Biochemist: The target is the bacterial molybdenum cofactor biosynthesis protein MoaD: MKITVKLFATLRDFGPEIQEKSIPEKSTVASVVSSLSLPGNIPLLTIVNGVHTDPQTMLQEGDVLALFPPVGGG

The starting nanobody is: QLQLVESGGGLVQAGGSMRLSCAASRNSDDYIHGWHRQAPGKQRELVAKIEDSDPDYADSVKGRFTISRDNTKNTVYLQMNSLKVEDTAVYYCAAFDTRYITHYWGQGTQVTVSS

A model of the two together, with the target as the first chain:
Amino acid sequence: MKITVKLFATLRDFGPEIQEKSIPEKSTVASVVSSLSLPGNIPLLTIVNGVHTDPQTMLQEGDVLALFPPVGGG
Amino acid sequence: QLQLVESGGGLVQAGGSMRLSCAASRNSDDYIHGWHRQAPGKQRELVAKIEDSDPDYADSVKGRFTISRDNTKNTVYLQMNSLKVEDTAVYYCAAFDTRYITHYWGQGTQVTVSS
């Protein structure tokens, strides 16, 4: 199935700002993010179709997964 | 804090083999483990990951690299066969916390493949 991944703010330095990914059926948000080489040691915000979403949620065909660093500047 | 230590890197001729090891400082069974690499002038990229017992590989390494883990030793391995010059990179061990959506990274080990 296909989804769109969007990287926001400083995360754009670590991959394409917008990309389509072909992923297995029943893939979770967490599984998809684990494949990205994003900076660690702080939790990311995961937004699916504009809604803050639990990382264990299964993605669906055509979903848009947006990733943000933790809220601003400390 | 989970700590990861890579070992096994070095210089190898093209066509050769090398095995990388990643030792975790404590039990890490609940994490998605992986290997990423960063070649000079390029962004860090996924090489392989293992979720539970289910491995996944970048297309560029399929059939040549194998990820595995030994839960009794809290260690993850990357067996690299048929190495190519373009595999030259710093290889980073990763453990991904699925609850907090964050990676823990090792310090990296250099792999250099000479022609």
């Amino acid at each position: 199935m296909k989804i769109t991944v969007k990287l926001f703010a400083t995360l754009r330095d670590f991959g394409p700002e917008i990309q389509e990914k072909s992923i297995p059926e029943k893939s979770t948000v967490a599984s998809v993010v684990s494949s990205l080489s994003l900076p660690g040691n702080i939790p990311l915000l995961t937004i699916v179709n504009g809604v803050h979403t639990d990382p264990q949620t299964m993605l669906q065909e055509g979903d848009v997964l947006a990733l943000f660093p933790p809220v601003g500047g400390g | 804090q989970l700590q990861l230590v890579e070992s096994g890197g070095g210089l190898v001729q093209a066509g050769g083999s090398m095995r990388l090891s990643c030792a975790a400082s404590r039990n890490s069974d609940d994490y998605i483990h992986g290997w990423h690499r960063q070649a000079p002038g390029k962004q860090r990229e996924l090489v392989a990951k293992i979720e539970d017992s289910d491995p996944d590989y970048a297309d560029s390494v399929k059939g040549r690299f194998t990820i595995s883990r030994d839960n009794t030793k809290n260690t993850v391995y990357l067996q690299m066969n048929s190495l190519k010059v373009e595999d030259t990179a710093v290889y980073y061990c990763a453990a991904f916390d699925t609850r907090y959506i964050t990676h823990y990274w090792g310090q990296g080990t250099q792999v250099t493949v000479s022609s």

How does it sit?

Structural biologist: Every structure and binding outcome here is a computed prediction rather than a measurement. Numbering is sequential along each chain, without an antibody scheme.

The binder covers a short target helix and the loop after it. In CDR3, Phe96 rests on target Ala30, Val33 and Ser34, while Ile101 fits among target Ala30, Val33, Leu44, Thr46 and Pro55. The backbones of binder Ile101 and His103 pair with those of target Leu44 and Asn41, respectively. Lys49 in CDR2 hydrogen-bonds to target Ser31, Ser34 and Ser35, and framework residues His36, Arg44 and Trp105 surround target Ser37.

Biochemist: The first trial is F96L. What happens?

Structural biologist: Computed binding goes up. Leucine touches target Ala30, Val33 and Ser34 just as phenylalanine does, so the smaller hydrophobic side chain may simply fit the helix better. This variant becomes the parent sequence, the running best against which the next trial is judged.

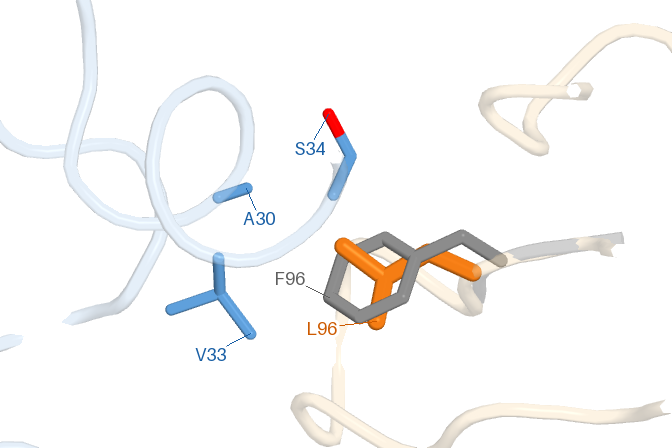
F96L beside target Ala30, Val33 and Ser34, with the old side chain gray, the new one orange and target residues blue. Only one of the repeated predictions is pictured each time, with dashes for its possible hydrogen bonds; only those that persist from model to model count as bonds in the text.

Biochemist: What about L96G with Y100K?

Structural biologist: The pair is predicted to be very damaging. Glycine has no side chain to cover the helix, and position 96 loses its hold there. Binder Tyr100 only grazes target Pro43 and Leu44, and lysine only grazes target Pro55. The lost packing is a plausible cause, though either edit could contribute.

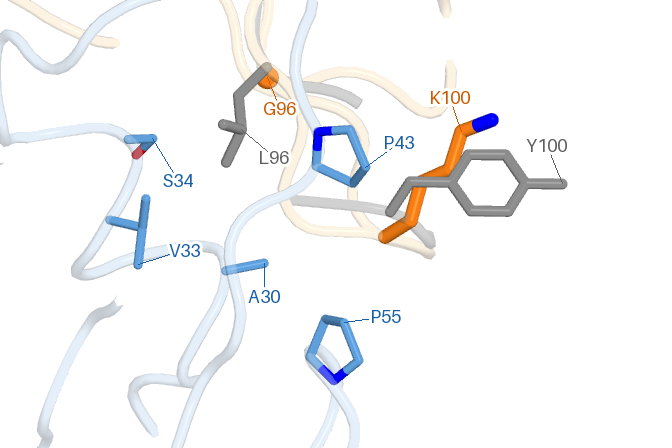
L96G and Y100K with target Ala30, Val33, Ser34, Pro43 and Pro55.

Biochemist: And K49Q, T98F and T102W together?

Structural biologist: Computed binding goes down sharply. Binder Gln49 still hydrogen-bonds to the helix serines but lacks lysine's charge, and binder Glu51 loses its bond to target Ser31. In CDR3, Phe98 trades target Ala30 for Gln56, while Trp102 adds target Pro43 to threonine's contacts with Asn41 and Ile42. No single edit can be blamed.

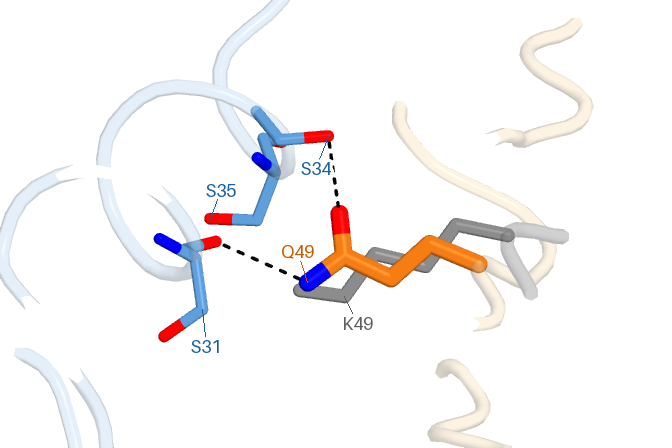
K49Q with target Ser31, Ser34 and Ser35.

Biochemist: How do K49Y and Y100N fare?

Structural biologist: They are strongly disfavored by the calculation. The variant cannot be placed reliably on the target, so its contacts are unknown. A bulky ring may be a poor substitute for lysine's flexible reach to target Ser31 and Ser34, but Y100N could also matter.

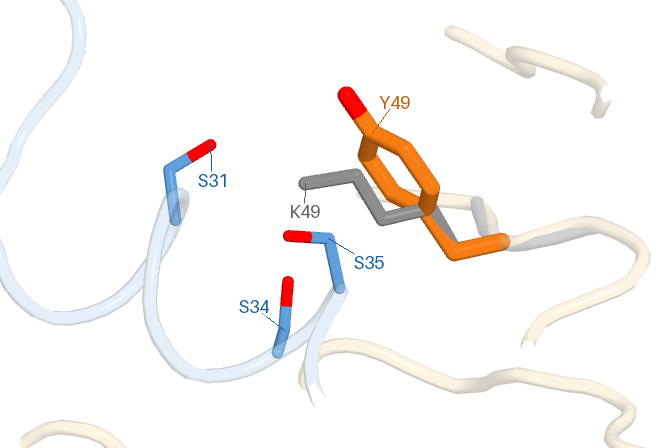
K49Y, laid onto the parent sequence's pose, with target Ser31, Ser34 and Ser35.

Biochemist: What does H103Y do?

Structural biologist: It is predicted to strengthen binding. Tyrosine keeps histidine's hydrogen bonds to the backbone of target Val33 and Leu36 and adds one at Ser34. Its packing spreads from target Val33 and Leu38 to include Ser34 and Leu36, suggesting that the larger ring better fills the space where helix turns into loop. Tyr103 joins the parent sequence.

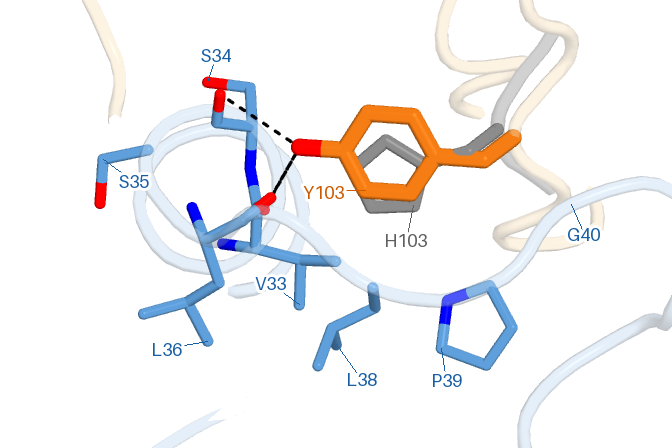
H103Y with target Val33, Ser34, Leu36, Leu38 and their neighbors.

Biochemist: What about R99K with I101L?

Structural biologist: This trial is predicted to be advantageous, and both edits carry forward. The contacts do not show why. Binder Lys99, like arginine, only brushes target Pro55 and Gln56, and Leu101 keeps isoleucine's pocket contacts and backbone bond to target Leu44.

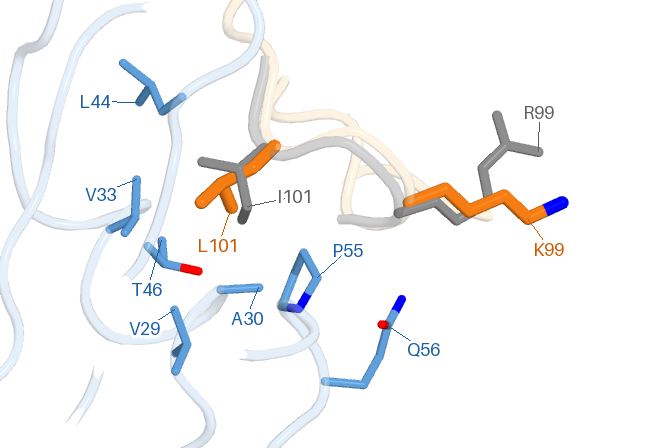
I101L and R99K with target Ala30, Val33, Leu44, Thr46, Pro55 and Gln56.

Biochemist: And K49Q, Y100F and T102L?

Structural biologist: Together they are predicted to weaken binding greatly. Binder Phe100 stays peripheral, and Leu102 adds contact with target Pro43. As before, Gln49 bonds to the helix while binder Glu51 lets go of target Ser31. Lysine's charge may help position that glutamate, although neither trial isolates K49Q.

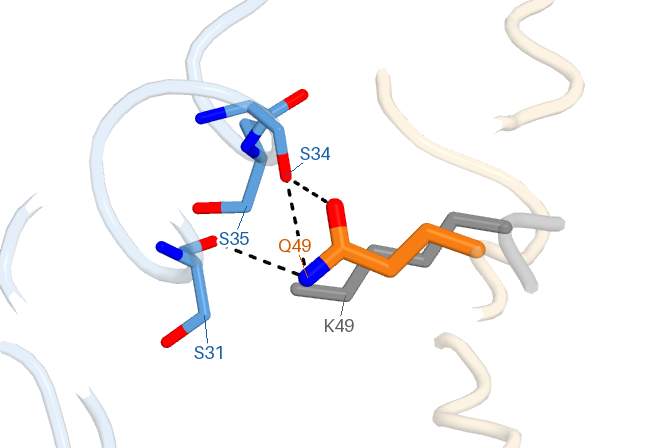
K49Q beside target Ser31, Ser34 and Ser35.

Biochemist: How does T98E do alone?

Structural biologist: Computed binding goes down. Glutamate still touches target Ala30, but the hydrogen bond from the binder backbone to target Gln56 disappears. The longer, charged side chain may shift this part of CDR3.

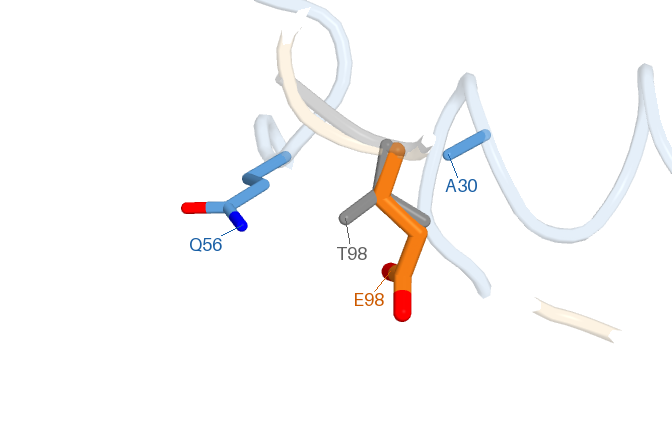
T98E with target Ala30 and Gln56.

Biochemist: What comes of T98S, Y103M and Y104T?

Structural biologist: The combination is predicted to be highly damaging. Binder Met103 keeps the backbone pairing with target Asn41 but loses tyrosine's packing and side-chain bonds at the helix end, which probably matters. Binder Ser98 bonds to target Gln56 but, lacking threonine's methyl group, leaves Ala30. Binder position 104 stays marginal.

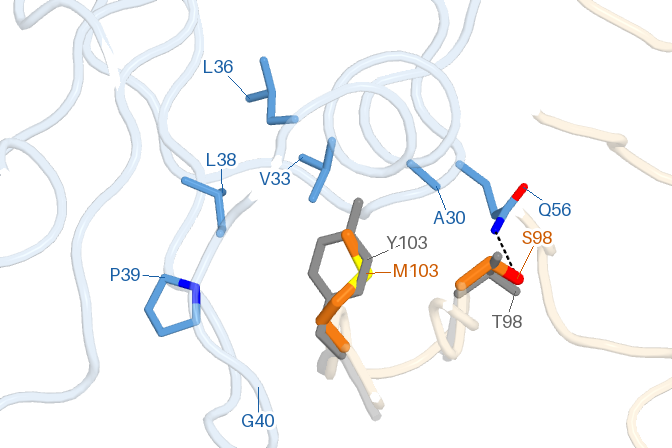
Y103M and T98S with target Ala30, Val33, Leu36, Leu38 and Gln56.

Biochemist: And I32Y, E51M and T98I?

Structural biologist: They are predicted to be tolerated, with binding about level, so the parent sequence stays. Tyr32 in CDR1 adds packing against target Ser31, while binder Met51 cannot keep glutamate's hydrogen bond to that serine. Binder Ile98 leans on target Gln56 in place of the backbone bond. Gains and losses may cancel.

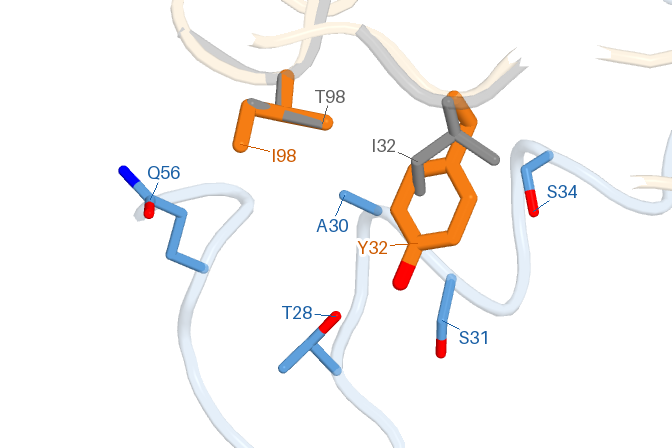
I32Y and T98I with target Thr28, Ala30, Ser31, Ser34 and Gln56.

Biochemist: What does L96V do?

Structural biologist: It is predicted to weaken binding severely. Valine keeps target Ser34 but no longer reaches Ala30 or Val33. Being hydrophobic is apparently not enough here, and the side chain also needs the length to span the helix face.

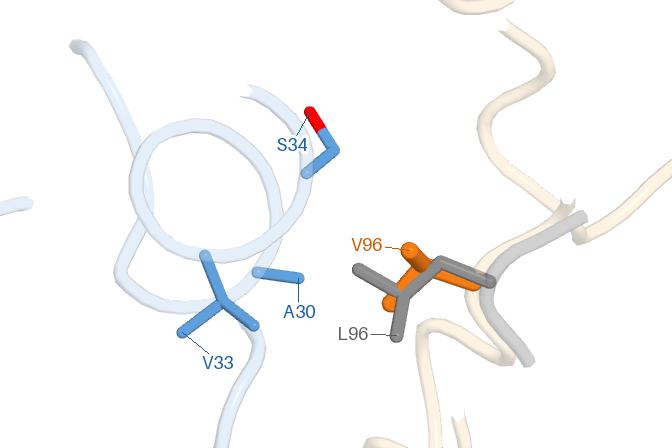
L96V with target Ala30, Val33 and Ser34.

Biochemist: And Y100T?

Structural biologist: Computed binding goes down steeply. Tyrosine only skims target Pro43 and Leu44, and threonine skims Pro43, so the contacts do not explain a loss this large.

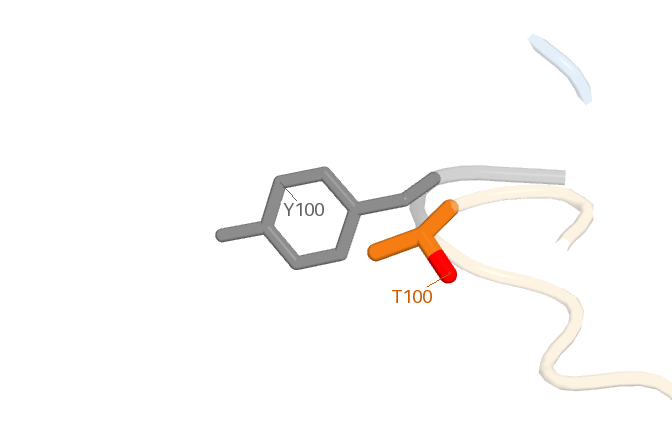
Y100T, with no target residue close enough to be drawn.

Biochemist: What about K49N?

Structural biologist: That edit is heavily disfavored by the calculation, and no dependable pose emerges. Asparagine is shorter and neutral, so it presumably cannot reproduce lysine's bonds to target Ser31 and Ser34. Here the loss can be assigned to binder position 49 alone.

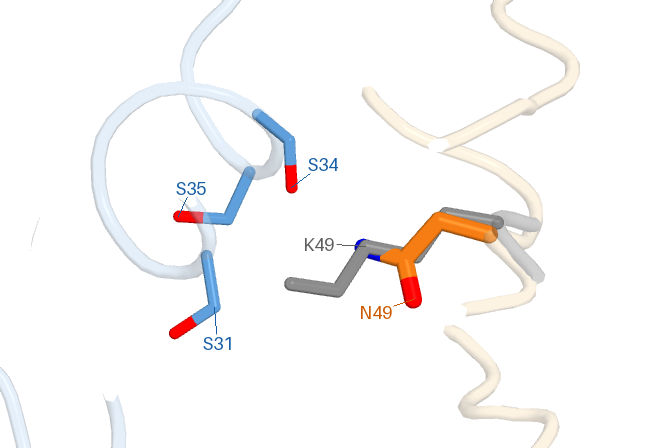
K49N with target Ser31, Ser34 and Ser35.

Biochemist: How do I32M, K49T and Y103R fare?

Structural biologist: They are predicted to be very damaging. Binder Thr49 hardly reaches the serines, although Met32 adds contact with target Ser31. Binder Arg103 retains tyrosine's hydrogen bonds but lies against target Pro39 and Gly40 instead of Leu36 and Leu38. Binder Leu101 also loses its pairing with target Leu44, so several losses may add up.

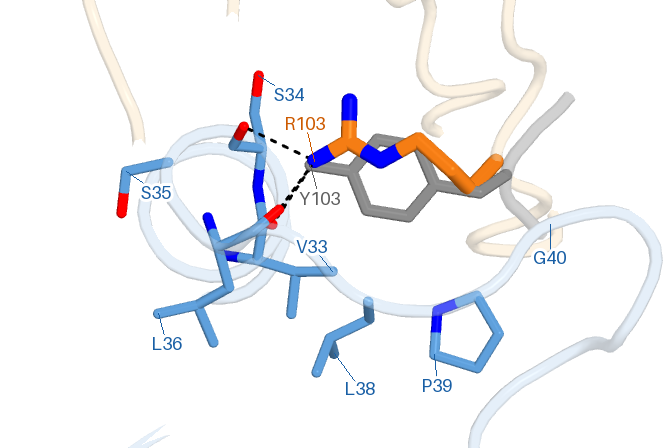
Y103R with target Val33, Ser34, Leu36, Leu38, Pro39 and Gly40.

Biochemist: What about Y100T, L101I and Y103F?

Structural biologist: This set is favored by the calculation and becomes the parent sequence. Binder Phe103 gives up the hydroxyl's hydrogen bonds, sits against target Val33, Ser34 and Leu38, and keeps the pairing with Asn41, suggesting that the ring matters more than the hydroxyl. Binder Ile101 makes the same contacts as leucine, and Thr100 stays peripheral. Since Y100T alone is predicted to be very damaging, its effect either depends on its neighbors or is outweighed here.

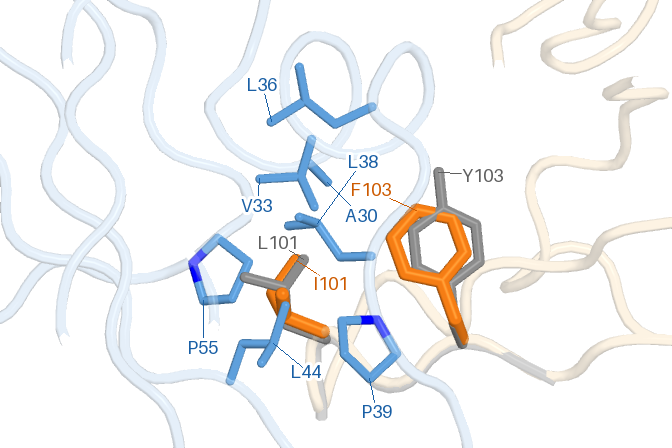
Y103F and L101I with target Ala30, Val33, Leu36, Leu38, Leu44 and Pro55.

Biochemist: What does I101Y do?

Structural biologist: Computed binding goes down a long way. Tyrosine keeps isoleucine's contacts, reaches target Val29 and hydrogen-bonds to the backbone of target Asp54, so lost contacts are not the explanation. The ring may be too bulky to occupy this pocket without strain.

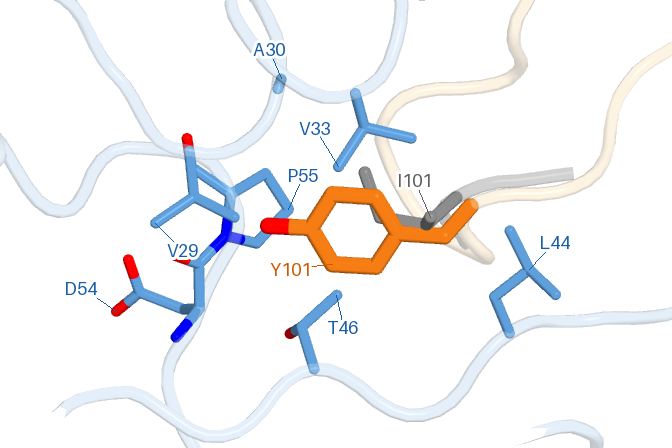
I101Y with target Val29, Ala30, Val33, Leu44, Thr46, Asp54 and Pro55.

Biochemist: And T100A, I101Y and T102M?

Structural biologist: These too are predicted to weaken binding greatly. Binder Tyr101 again reaches target Val29, but now loses packing against Ala30 and Leu44. Binder Met102 adds target Pro43, which Ala100 only grazes. The result is consistent with a crowded pocket, though the other edits may contribute.

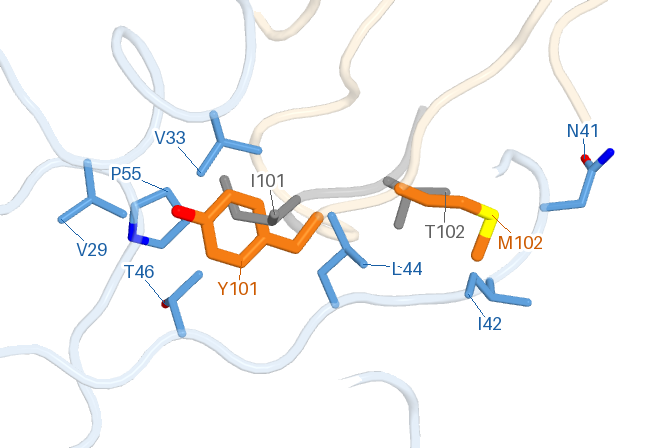
I101Y and T102M with target Val29, Val33, Asn41, Ile42, Leu44, Thr46 and Pro55.

Biochemist: What comes of L96F, T102R and Y104F?

Structural biologist: The trial is strongly disfavored by the calculation. Binder Phe96 touches the same helix residues as leucine, Arg102 adds target Pro43, and binder Phe104 stays marginal. However, binder Ile101 loses target Ala30, Val33 and Thr46, so its larger neighbors may be levering it out of the pocket.

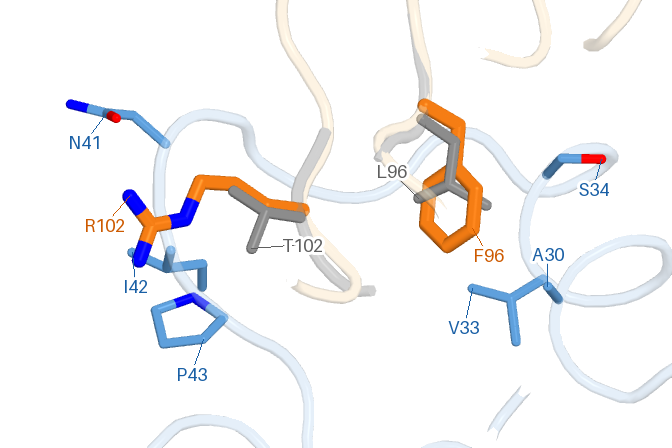
L96F and T102R with target Ala30, Val33, Ser34, Asn41, Ile42 and Pro43.

Biochemist: Which design is best overall?

Structural biologist: The one carrying F96L, R99K, Y100T and H103F, with position 101 back at isoleucine. Its predicted binding is far better than the starting design's, and its interface is modelled with confidence.

Its sequence is: QLQLVESGGGLVQAGGSMRLSCAASRNSDDYIHGWHRQAPGKQRELVAKIEDSDPDYADSVKGRFTISRDNTKNTVYLQMNSLKVEDTAVYYCAALDTKTITFYWGQGTQVTVSS

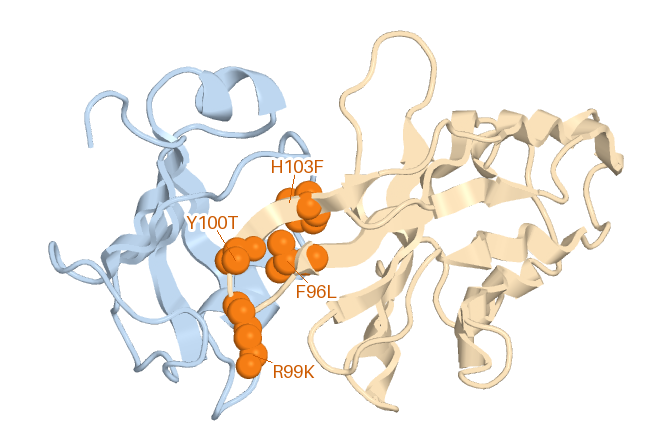
The whole final complex, with the target pale blue, the binder pale orange and side chains that differ from the start as orange spheres.

Biochemist: So what does this target want from a binder?

Structural biologist: The predictions favor well-sized hydrophobic side chains in CDR3: leucine at 96 across the helix, isoleucine or leucine at 101 in the pocket, and phenylalanine or tyrosine at 103 beside target Leu38. They also favor binder Lys49 facing the helix serines. The best designs keep the backbone pairing with target Asn41 and Leu44 and the framework contacts around target Ser37.

They argue against shortening binder position 96, placing tyrosine at 101 or glutamate at 98, and replacing Lys49. Larger residues at 102 and nonaromatic ones at 103 also look unfavorable, though they appear only alongside other edits. Binder position 100 calls for care, because even a residue that hardly meets the target can change computed binding greatly.